# Reshaping a minibinder against a bacterial amidase domain

A tryptophan, the bulkiest of side chains, sits between a lysine and a methionine on a helix of the target, an N-acetylmuramoyl-L-alanine amidase domain-containing protein from Alicyclobacillus ferrooxydans. The binder has 75 residues. All structures here are models, so every effect on binding is a prediction, never a measurement.

Target: MLMTKEQFKDWLLHKQFTRNIKLIQEHHTWSPSYKDFNGSNYLPLLKWMERYHVNVMHWNNISQNLTIFPDGEIVVCRPLDSSPQGSIGLENSAARRAIESKSITIENLGNFDEGNDVMTPEQKDAIVYVTALLCIKFGLTPSINTITYHHWWDLGTGQRVLDRGQKNRVKTCPGTGFFGGNSTTSAKANFYPLVLEQMKQIEVSMH

Starting binder: MTRRERRRRRERREERRELREFAEAMFERFAKELKRAEDDGDDGGDSYYSREELLPALKFLREFREELLEEERLE

Predicted starting complex, target first:
């Protein structure tokens, strides 16, 4: 179910959901990355991610709720009422599952570690727009408590470590170049203000 | 066989080839990442994936590639 950001808005606003969503997680795929996307191969790349997630990670489906492609197109993978898998932390623990049960996860296709992919304007716009819509739909205000990066979580324990994680115990996800960086400072300076401004614009257009 | 059926068969064959080429590329990337993880010892500071993640992924990718090659040969 491939959508533009405007089609995603219409789809999201016309659906009702039963999960109590408290957290939006931003991830990058790391691989596949921009060099693998040819402008139209959405389905082959999604099938590969599904095969990897099911056969190697032993999850019951592709891991994420949403995938955002380099051209800004959006695919709903797991239904939004379905918990994602393989988000924060590596261990299958009750703490990890509790966080996943309240989360929508977004996999932004690309490798946004500095020196790799440079995010397109179209994908930037879609990430901000989708995140803003989810905040409106689920009644969230952008903050480190409602929009998180994978980088802020210890892979072994699943504990939230924010910017204090040890190098070998955290991933760089969603990328050291993701909206200027993967720190809480970068998110507050460069990402959350864009999401909040987009929410205001969307809310005005709804009236 | 109809024109629609021939088109669908060609599309499936092309998709399979794309998946095999992608699996080959992923294998090379994960193998490079494993080498980084091994060169940095247990630190793994420059590696995006741990050794525990990489070894099963490499095994799967090798097997998946071989499966796709076999399917192509039987066409």
């Amino acid at each position: 179910m491939l959508m533009t950001k405007e089609q995603f808005k219409d789809w999201l606003l016309h659906k009702q959901f039963t999960r109590n969503i408290k957290l939006i997680q931003e991830h990058h795929t790391w691989s596949p990355s921009y060099k693998d996307f040819n402008g139209s191969n959405y389905l082959p790349l999604l099938k590969w991610m599904e095969r990897y997630h099911v056969n190697v990670m032993h999850w019951n489906n592709i891991s994420q709720n949403l995938t955002i492609f380099p051209d800004g197109e959006i695919v709903v993978c797991r239904p939004l009422d379905s918990s994602p898998q393989g988000s924060i932390g590596l261990e299958n623990s009750a703490a990890r599952r509790a966080i996943e049960s309240k989360s929508i996860t977004i996999e932004n296709l690309g490798n946004f570690d500095e020196g790799n992919d440079v995010m397109t304007p179209e994908q930037k716009d879609a990430i901000v727009y989708v995140t803003a819509l989810l905040c409106i739909k689920f009644g969230l205000t952008p903050s480190i408590n409602t929009i998180t990066y994978h980088h802020w979580w210890d892979l072994g324990t699943g504990q939230r470590v924010l910017d204090r994680g040890q190098k070998n115990r955290v991933k760089t996800c969603p990328g050291t170049g993701f909206f200027g960086g993967n720190s809480t400072t970068s998110a507050k300076a460069n990402f959350y203000p864009l999401v909040l401004e987009q929410m205001k614009q969307i809310e005005v257009s709804m009236h | 066989m109809t024109r629609r059926e021939r088109r669908r068969r060609r599309e499936r064959r092309e998709e399979r080839r794309e998946l095999r080429e992608f699996a080959e590329a992923m294998f090379e990337r994960f193998a490079k990442e494993l080498k980084r993880a091994e060169d940095d010892g247990d630190d793994g500071g420059d590696s995006y994936y741990s050794r525990e993640e990489l070894l099963p992924a490499l095994k799967f990718l090798r097997e998946f590639r071989e499966e796709l090659l076999e399917e192509e040969r039987l066409e």

Mutations are always in the binder, and each mutant is made from and compared with the baseline, the best design so far. The starting binder cannot be placed reliably on the target, so its contacts are unknown.

## 1. L19I/Y48W

Binder L19 lies in helix 1 and Y48 in the loop between the helices. The mutant is predicted to bind worse. Neither a beta-branched side chain nor a larger ring is enough here to settle its position.

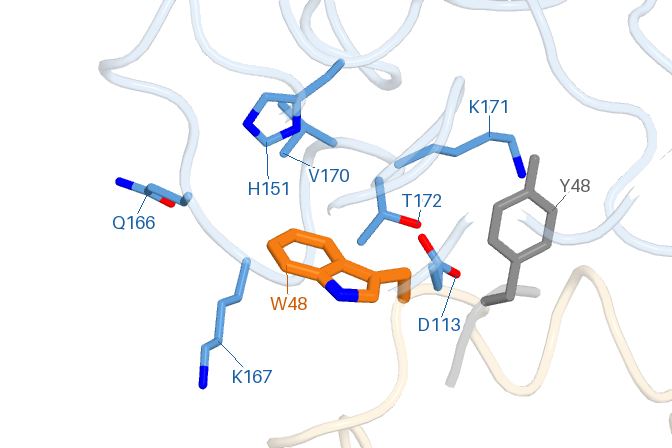
Y48W near target K167 and K171, with the old side chain gray, the new one orange and target residues blue. Each close-up shows one of several predicted models, with close polar atoms joined by dashes; the text goes by what most predictions agree on, which may be fewer bonds.

## 2. F22E/D46E

An acid replaces the binder's F22 ring in helix 1, and loop residue D46 lengthens. Predicted affinity is lower. Placement remains uncertain, though losing a hydrophobic side chain may contribute.

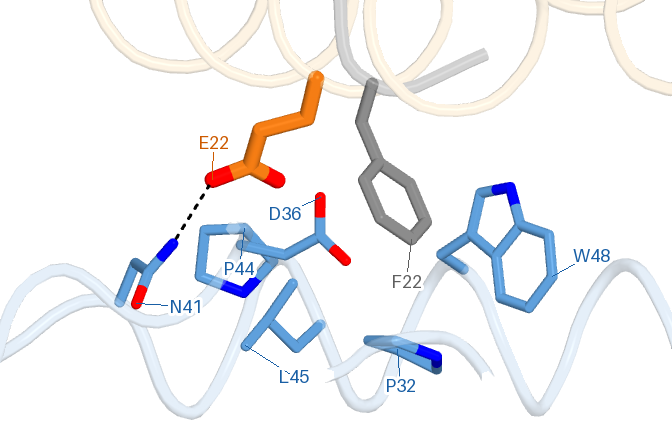
F22E with target P44, L45 and W48.

## 3. E18K/E33L

Helix 1 gives up two acids, one for a positive charge and one for a hydrocarbon. The mutant underperforms in silico, with no dependable contacts to explain why.

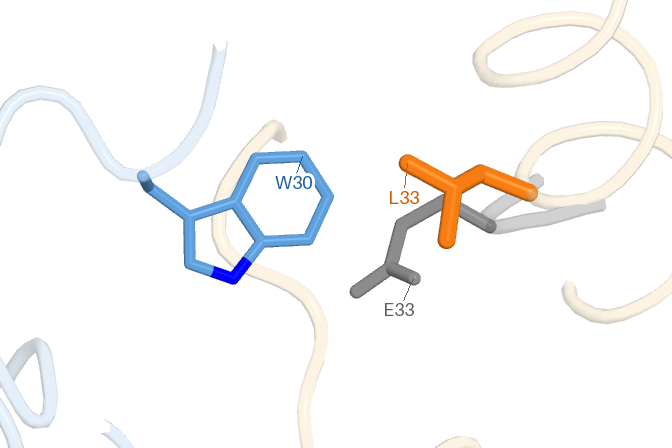
E33L beside target W30.

## 4. E33V/P56F

Binder E33 becomes small and nonpolar, while P56 in helix 2 becomes aromatic. The pair is predicted to weaken binding. The added hydrophobic surface yields no defined interface.

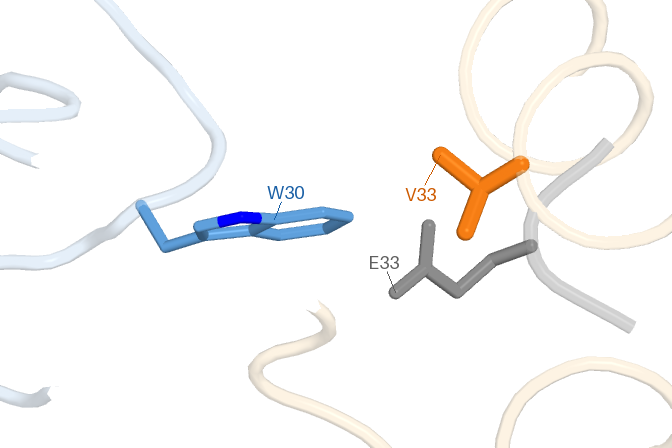
E33V beside target W30.

## 5. F30L/Y48W

Binder F30 in helix 1 loses its ring as the loop tyrosine grows. This mutant is predicted to bind worse, and its docking stays unresolved.

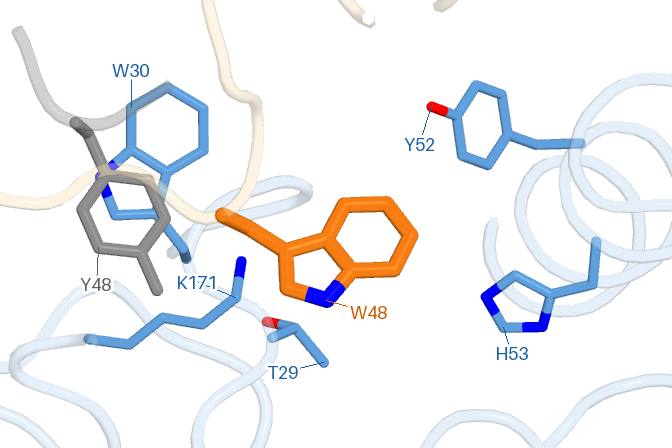
Y48W near target W30, Y52 and K171, with the old binder overlaid on the new pose.

## 6. R29K/Y48R

Binder position 29 in helix 1 keeps its positive charge, and the loop gains one. Predicted affinity drops, for reasons the uncertain model cannot reveal.

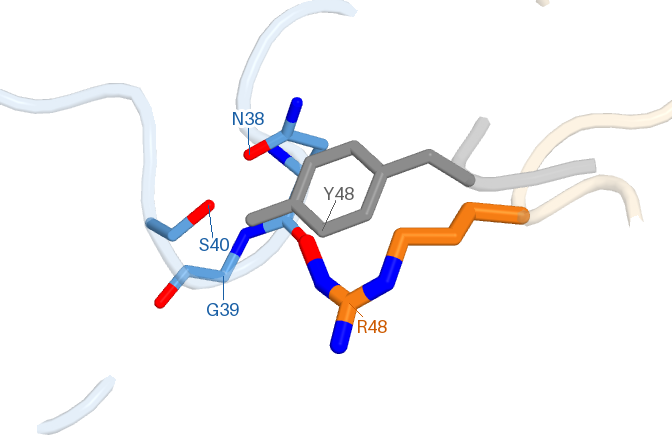
Y48R near target N38, G39 and S40, with the old binder overlaid on the new pose.

## 7. Y48Q/F60H

Polar side chains replace the binder's loop tyrosine and F60 in helix 2. The mutant underperforms in silico. Reduced hydrophobic surface is a possible cause, but no contacts can be trusted.

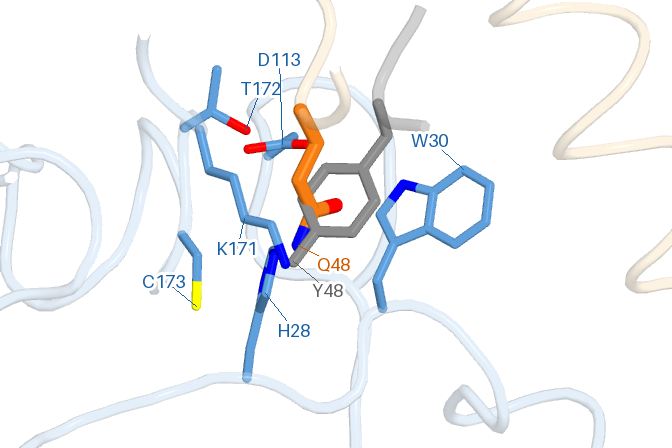
Y48Q with target H28, W30 and K171.

## 8. Y48E/L74R

The loop gains an acid, and the end of helix 2 a base. Binding is predicted to weaken, again without a settled orientation.

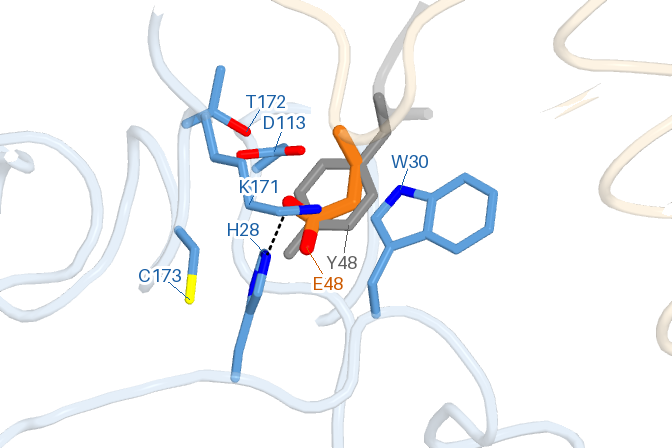
Y48E with target H28, W30 and K171.

## 9. F22Y/F64M

Binder F22 gains a hydroxyl, and F64 in helix 2 becomes a flexible methionine. Predicted affinity is essentially unchanged. Placement is still unclear, and the starting sequence remains the baseline.

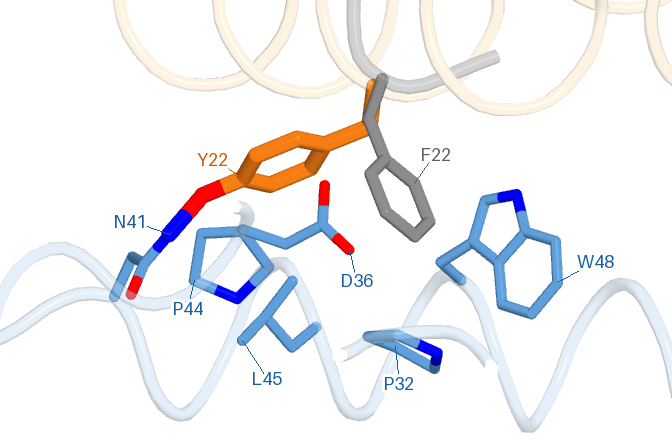
F22Y with target P44, L45 and W48.

## 10. M26Q/A57S

Binder M26 in helix 1 and A57 in helix 2, neither with known contacts, become polar residues of similar size. The mutant is predicted to bind far better and becomes the baseline.

A well-defined complex appears. Binder Q26 hydrogen-bonds to target S31 and rests against target W48, while binder S57 both touches and hydrogen-bonds to target Y52. Small polar groups beside these rings plausibly fix one orientation, since hydrogen bonds are directional. Neither mutation is tested alone, so they share the credit.

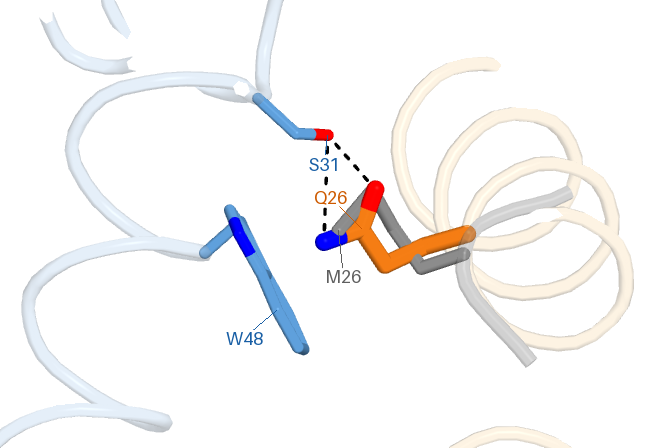
M26Q with target S31 and W48.

## 11. E33M/F60E

Binder E33 leans on target W30, and binder F60 lies against target R51, Y52, N55 and V56. Predicted affinity is far lower, and the binder loses its defined position. A carboxylate probably cannot replace the ring across this partly nonpolar patch, even with an arginine nearby, although E33M may contribute.

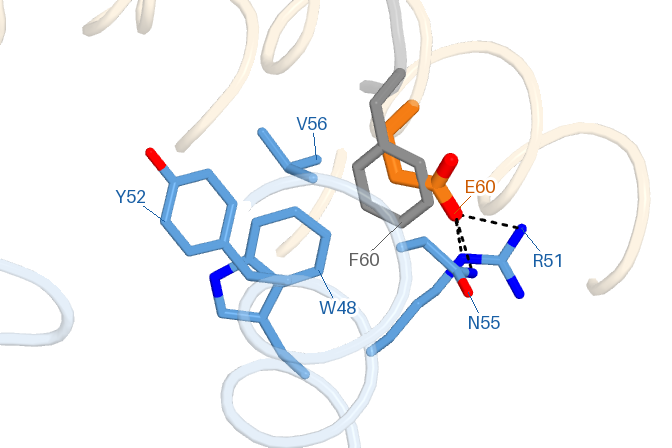
F60E with target W48, R51, Y52, N55 and V56.

## 12. R29W/Y49I

Binder R29 touches target W30, hydrogen-bonds to target S31 and forms a salt bridge with target D36. Binder Y49, in the loop, also meets target W30. The mutations are predicted to weaken binding greatly, and no reliable complex remains. Tryptophan cannot supply the salt bridge and isoleucine removes a ring, so either could be responsible.

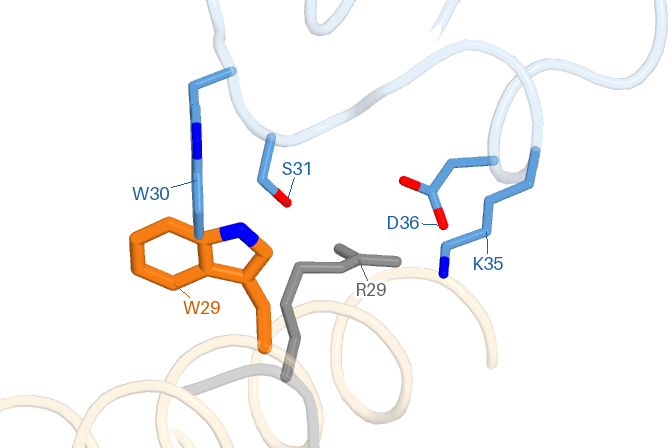
R29W near target W30, S31 and D36, with the mutant overlaid on the earlier design's pose.

## 13. E33M/Y48W

Binder E33 and Y48 both contact target W30. The tyrosine also hydrogen-bonds to target H28 and meets target K171 through packing and a backbone hydrogen bond. The modelled interface deteriorates.

Binder M33 still reaches target W30, but the new tryptophan keeps only the packing against target K171. The salt bridge from binder D46 to target K167 also disappears. The larger ring may unseat the loop.

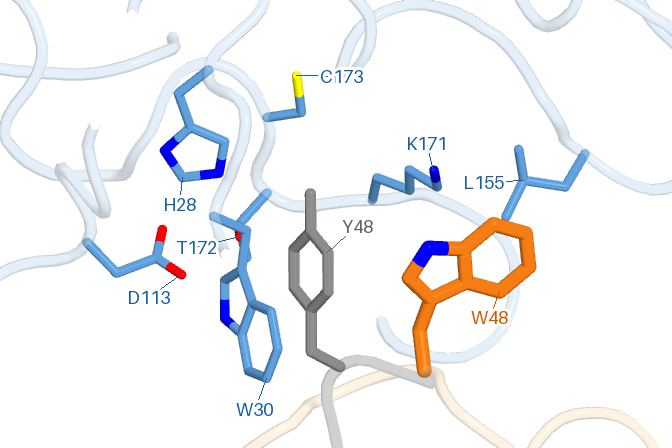
Y48W with target H28, W30 and K171.

## 14. E18D/Y48R

Binder E18 rests against target P44, while binder Y48 links target H28, W30 and K171. The mutant is predicted to bind much worse and can no longer be placed with confidence. Arginine may be poorly suited to a spot beside a target lysine, though the shortened acid is not tested separately.

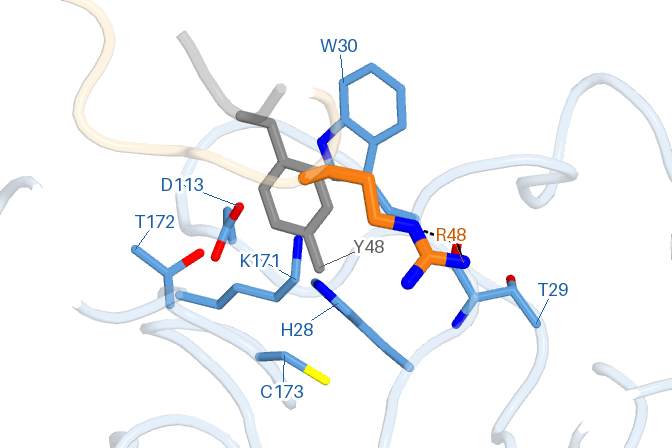
Y48R with target H28, W30 and K171.

## 15. D46Q/P56M

Binder D46 pairs with target K167, and binder P56 only grazes target V56. The modelled interface deteriorates sharply.

Binder Q46 touches the lysine without a salt bridge, and M56 remains marginal. Binder Y49 gains contact with target Y52, but binder E15, L19 and Y48 lose their links to target P44, W48 and H28, respectively. Losing the charge pair or the proline's rigidity may shift the whole binder.

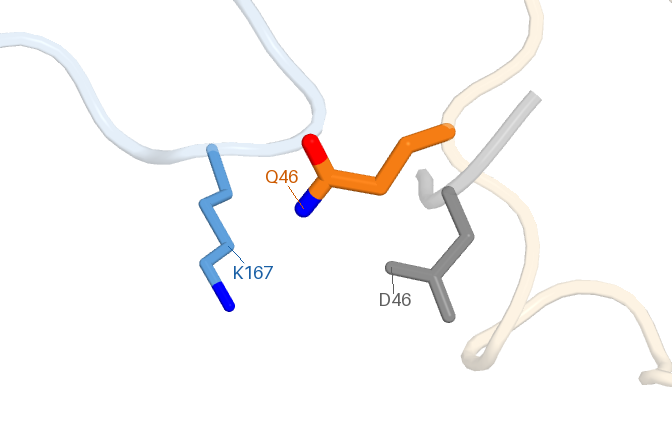
D46Q beside target K167.

## 16. Y48D/E63D

Binder Y48 contacts target H28, W30 and K171, whereas E63 in helix 2 has no consistent partner. Predicted affinity falls steeply, and the docking becomes uncertain. Aspartate is probably too short to span the tyrosine's site, though E63D could also disturb its helix.

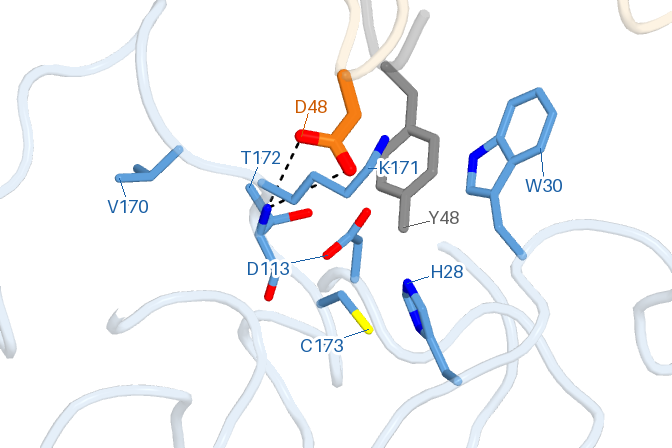
Y48D with target H28, W30 and K171.

## 17. D46P/Y48E

Both positions tie the binder's loop to the target, D46 at K167 and Y48 at H28, W30 and K171. The mutant underperforms in silico.

Binder E48 keeps the hydrogen bonds and the contact with target W30, and adds a hydrogen bond to the backbone of target C173. Binder P46 lies against target K167 and V170 but cannot form a salt bridge. Binder Q26 gains a hydrogen bond to target D36, yet it and L19 leave target W48, and binder R29 loses its bond to target S31. The new interactions apparently do not repay these losses.

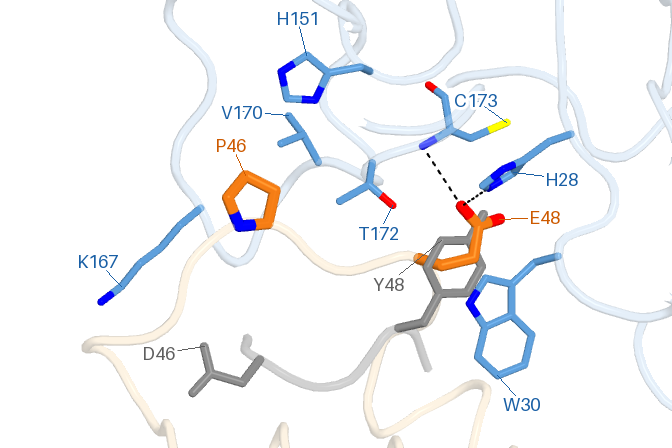
Y48E and D46P with target H28, W30, K167, V170 and C173.

## 18. E18D/F22I

In helix 1, binder E18 touches target P44, and binder F22 spreads over target P32, D36, L45 and W48. The mutant is predicted to bind far better and becomes the baseline.

Binder D18 stays against target P44. Binder I22 leaves target P32 and D36 and nestles among P44, L45 and W48, while binder Q26 gains a hydrogen bond to target D36. The compact isoleucine may fit this nonpolar patch better and free the aspartate for the glutamine, but its effect cannot be separated from that of E18D.

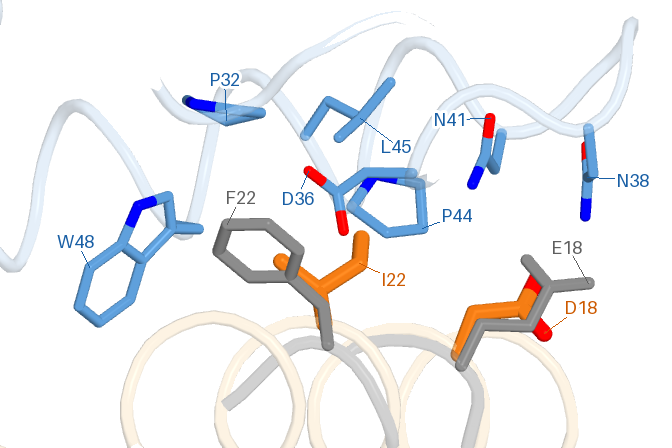
F22I and E18D with target D36, P44, L45 and W48.

## What this target wants

The best design carries E18D/F22I/M26Q/A57S and is predicted to bind far better than the start.

Final binder: MTRRERRRRRERREERRDLREIAEAQFERFAKELKRAEDDGDDGGDSYYSREELLPSLKFLREFREELLEEERLE

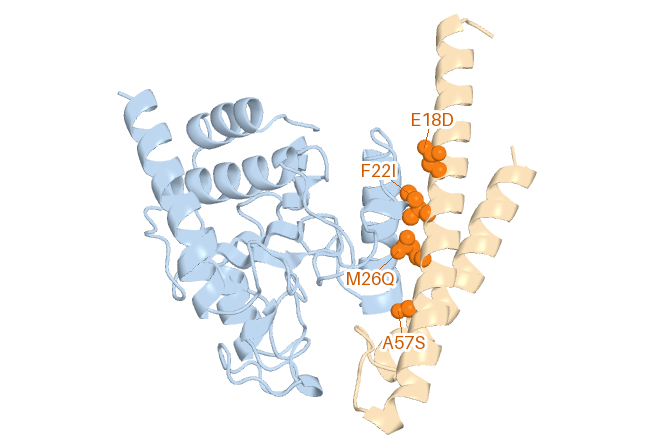
The final complex, with the target pale blue, the binder pale orange and side chains that differ from the start as orange spheres.

The predictions favor hydrophobic cover around target W48, supplied by binder L19, I22, F60, L61 and F64. A compact aliphatic residue suits binder position 22, with a short acid at 18 beside target P44. Binder F30 and F60 add rings against target Y52.

Next to this core, the models favor precisely placed polar groups: binder Q26 for target S31 and D36, and binder S57 for target Y52. Salt bridges join binder R29, D46 and E67 to target D36, K167 and R51, respectively. In the binder's loop, Y48 offers a hydrogen bond to target H28 and, with Y49, aromatic contact with target W30.

The predictions argue against an acid at binder position 60, removing the charge at 29 or 46, and replacing Y48, for which every substitute tried appears in a mutant with lower predicted affinity. All mutations come in pairs, so these single-position preferences remain inferences.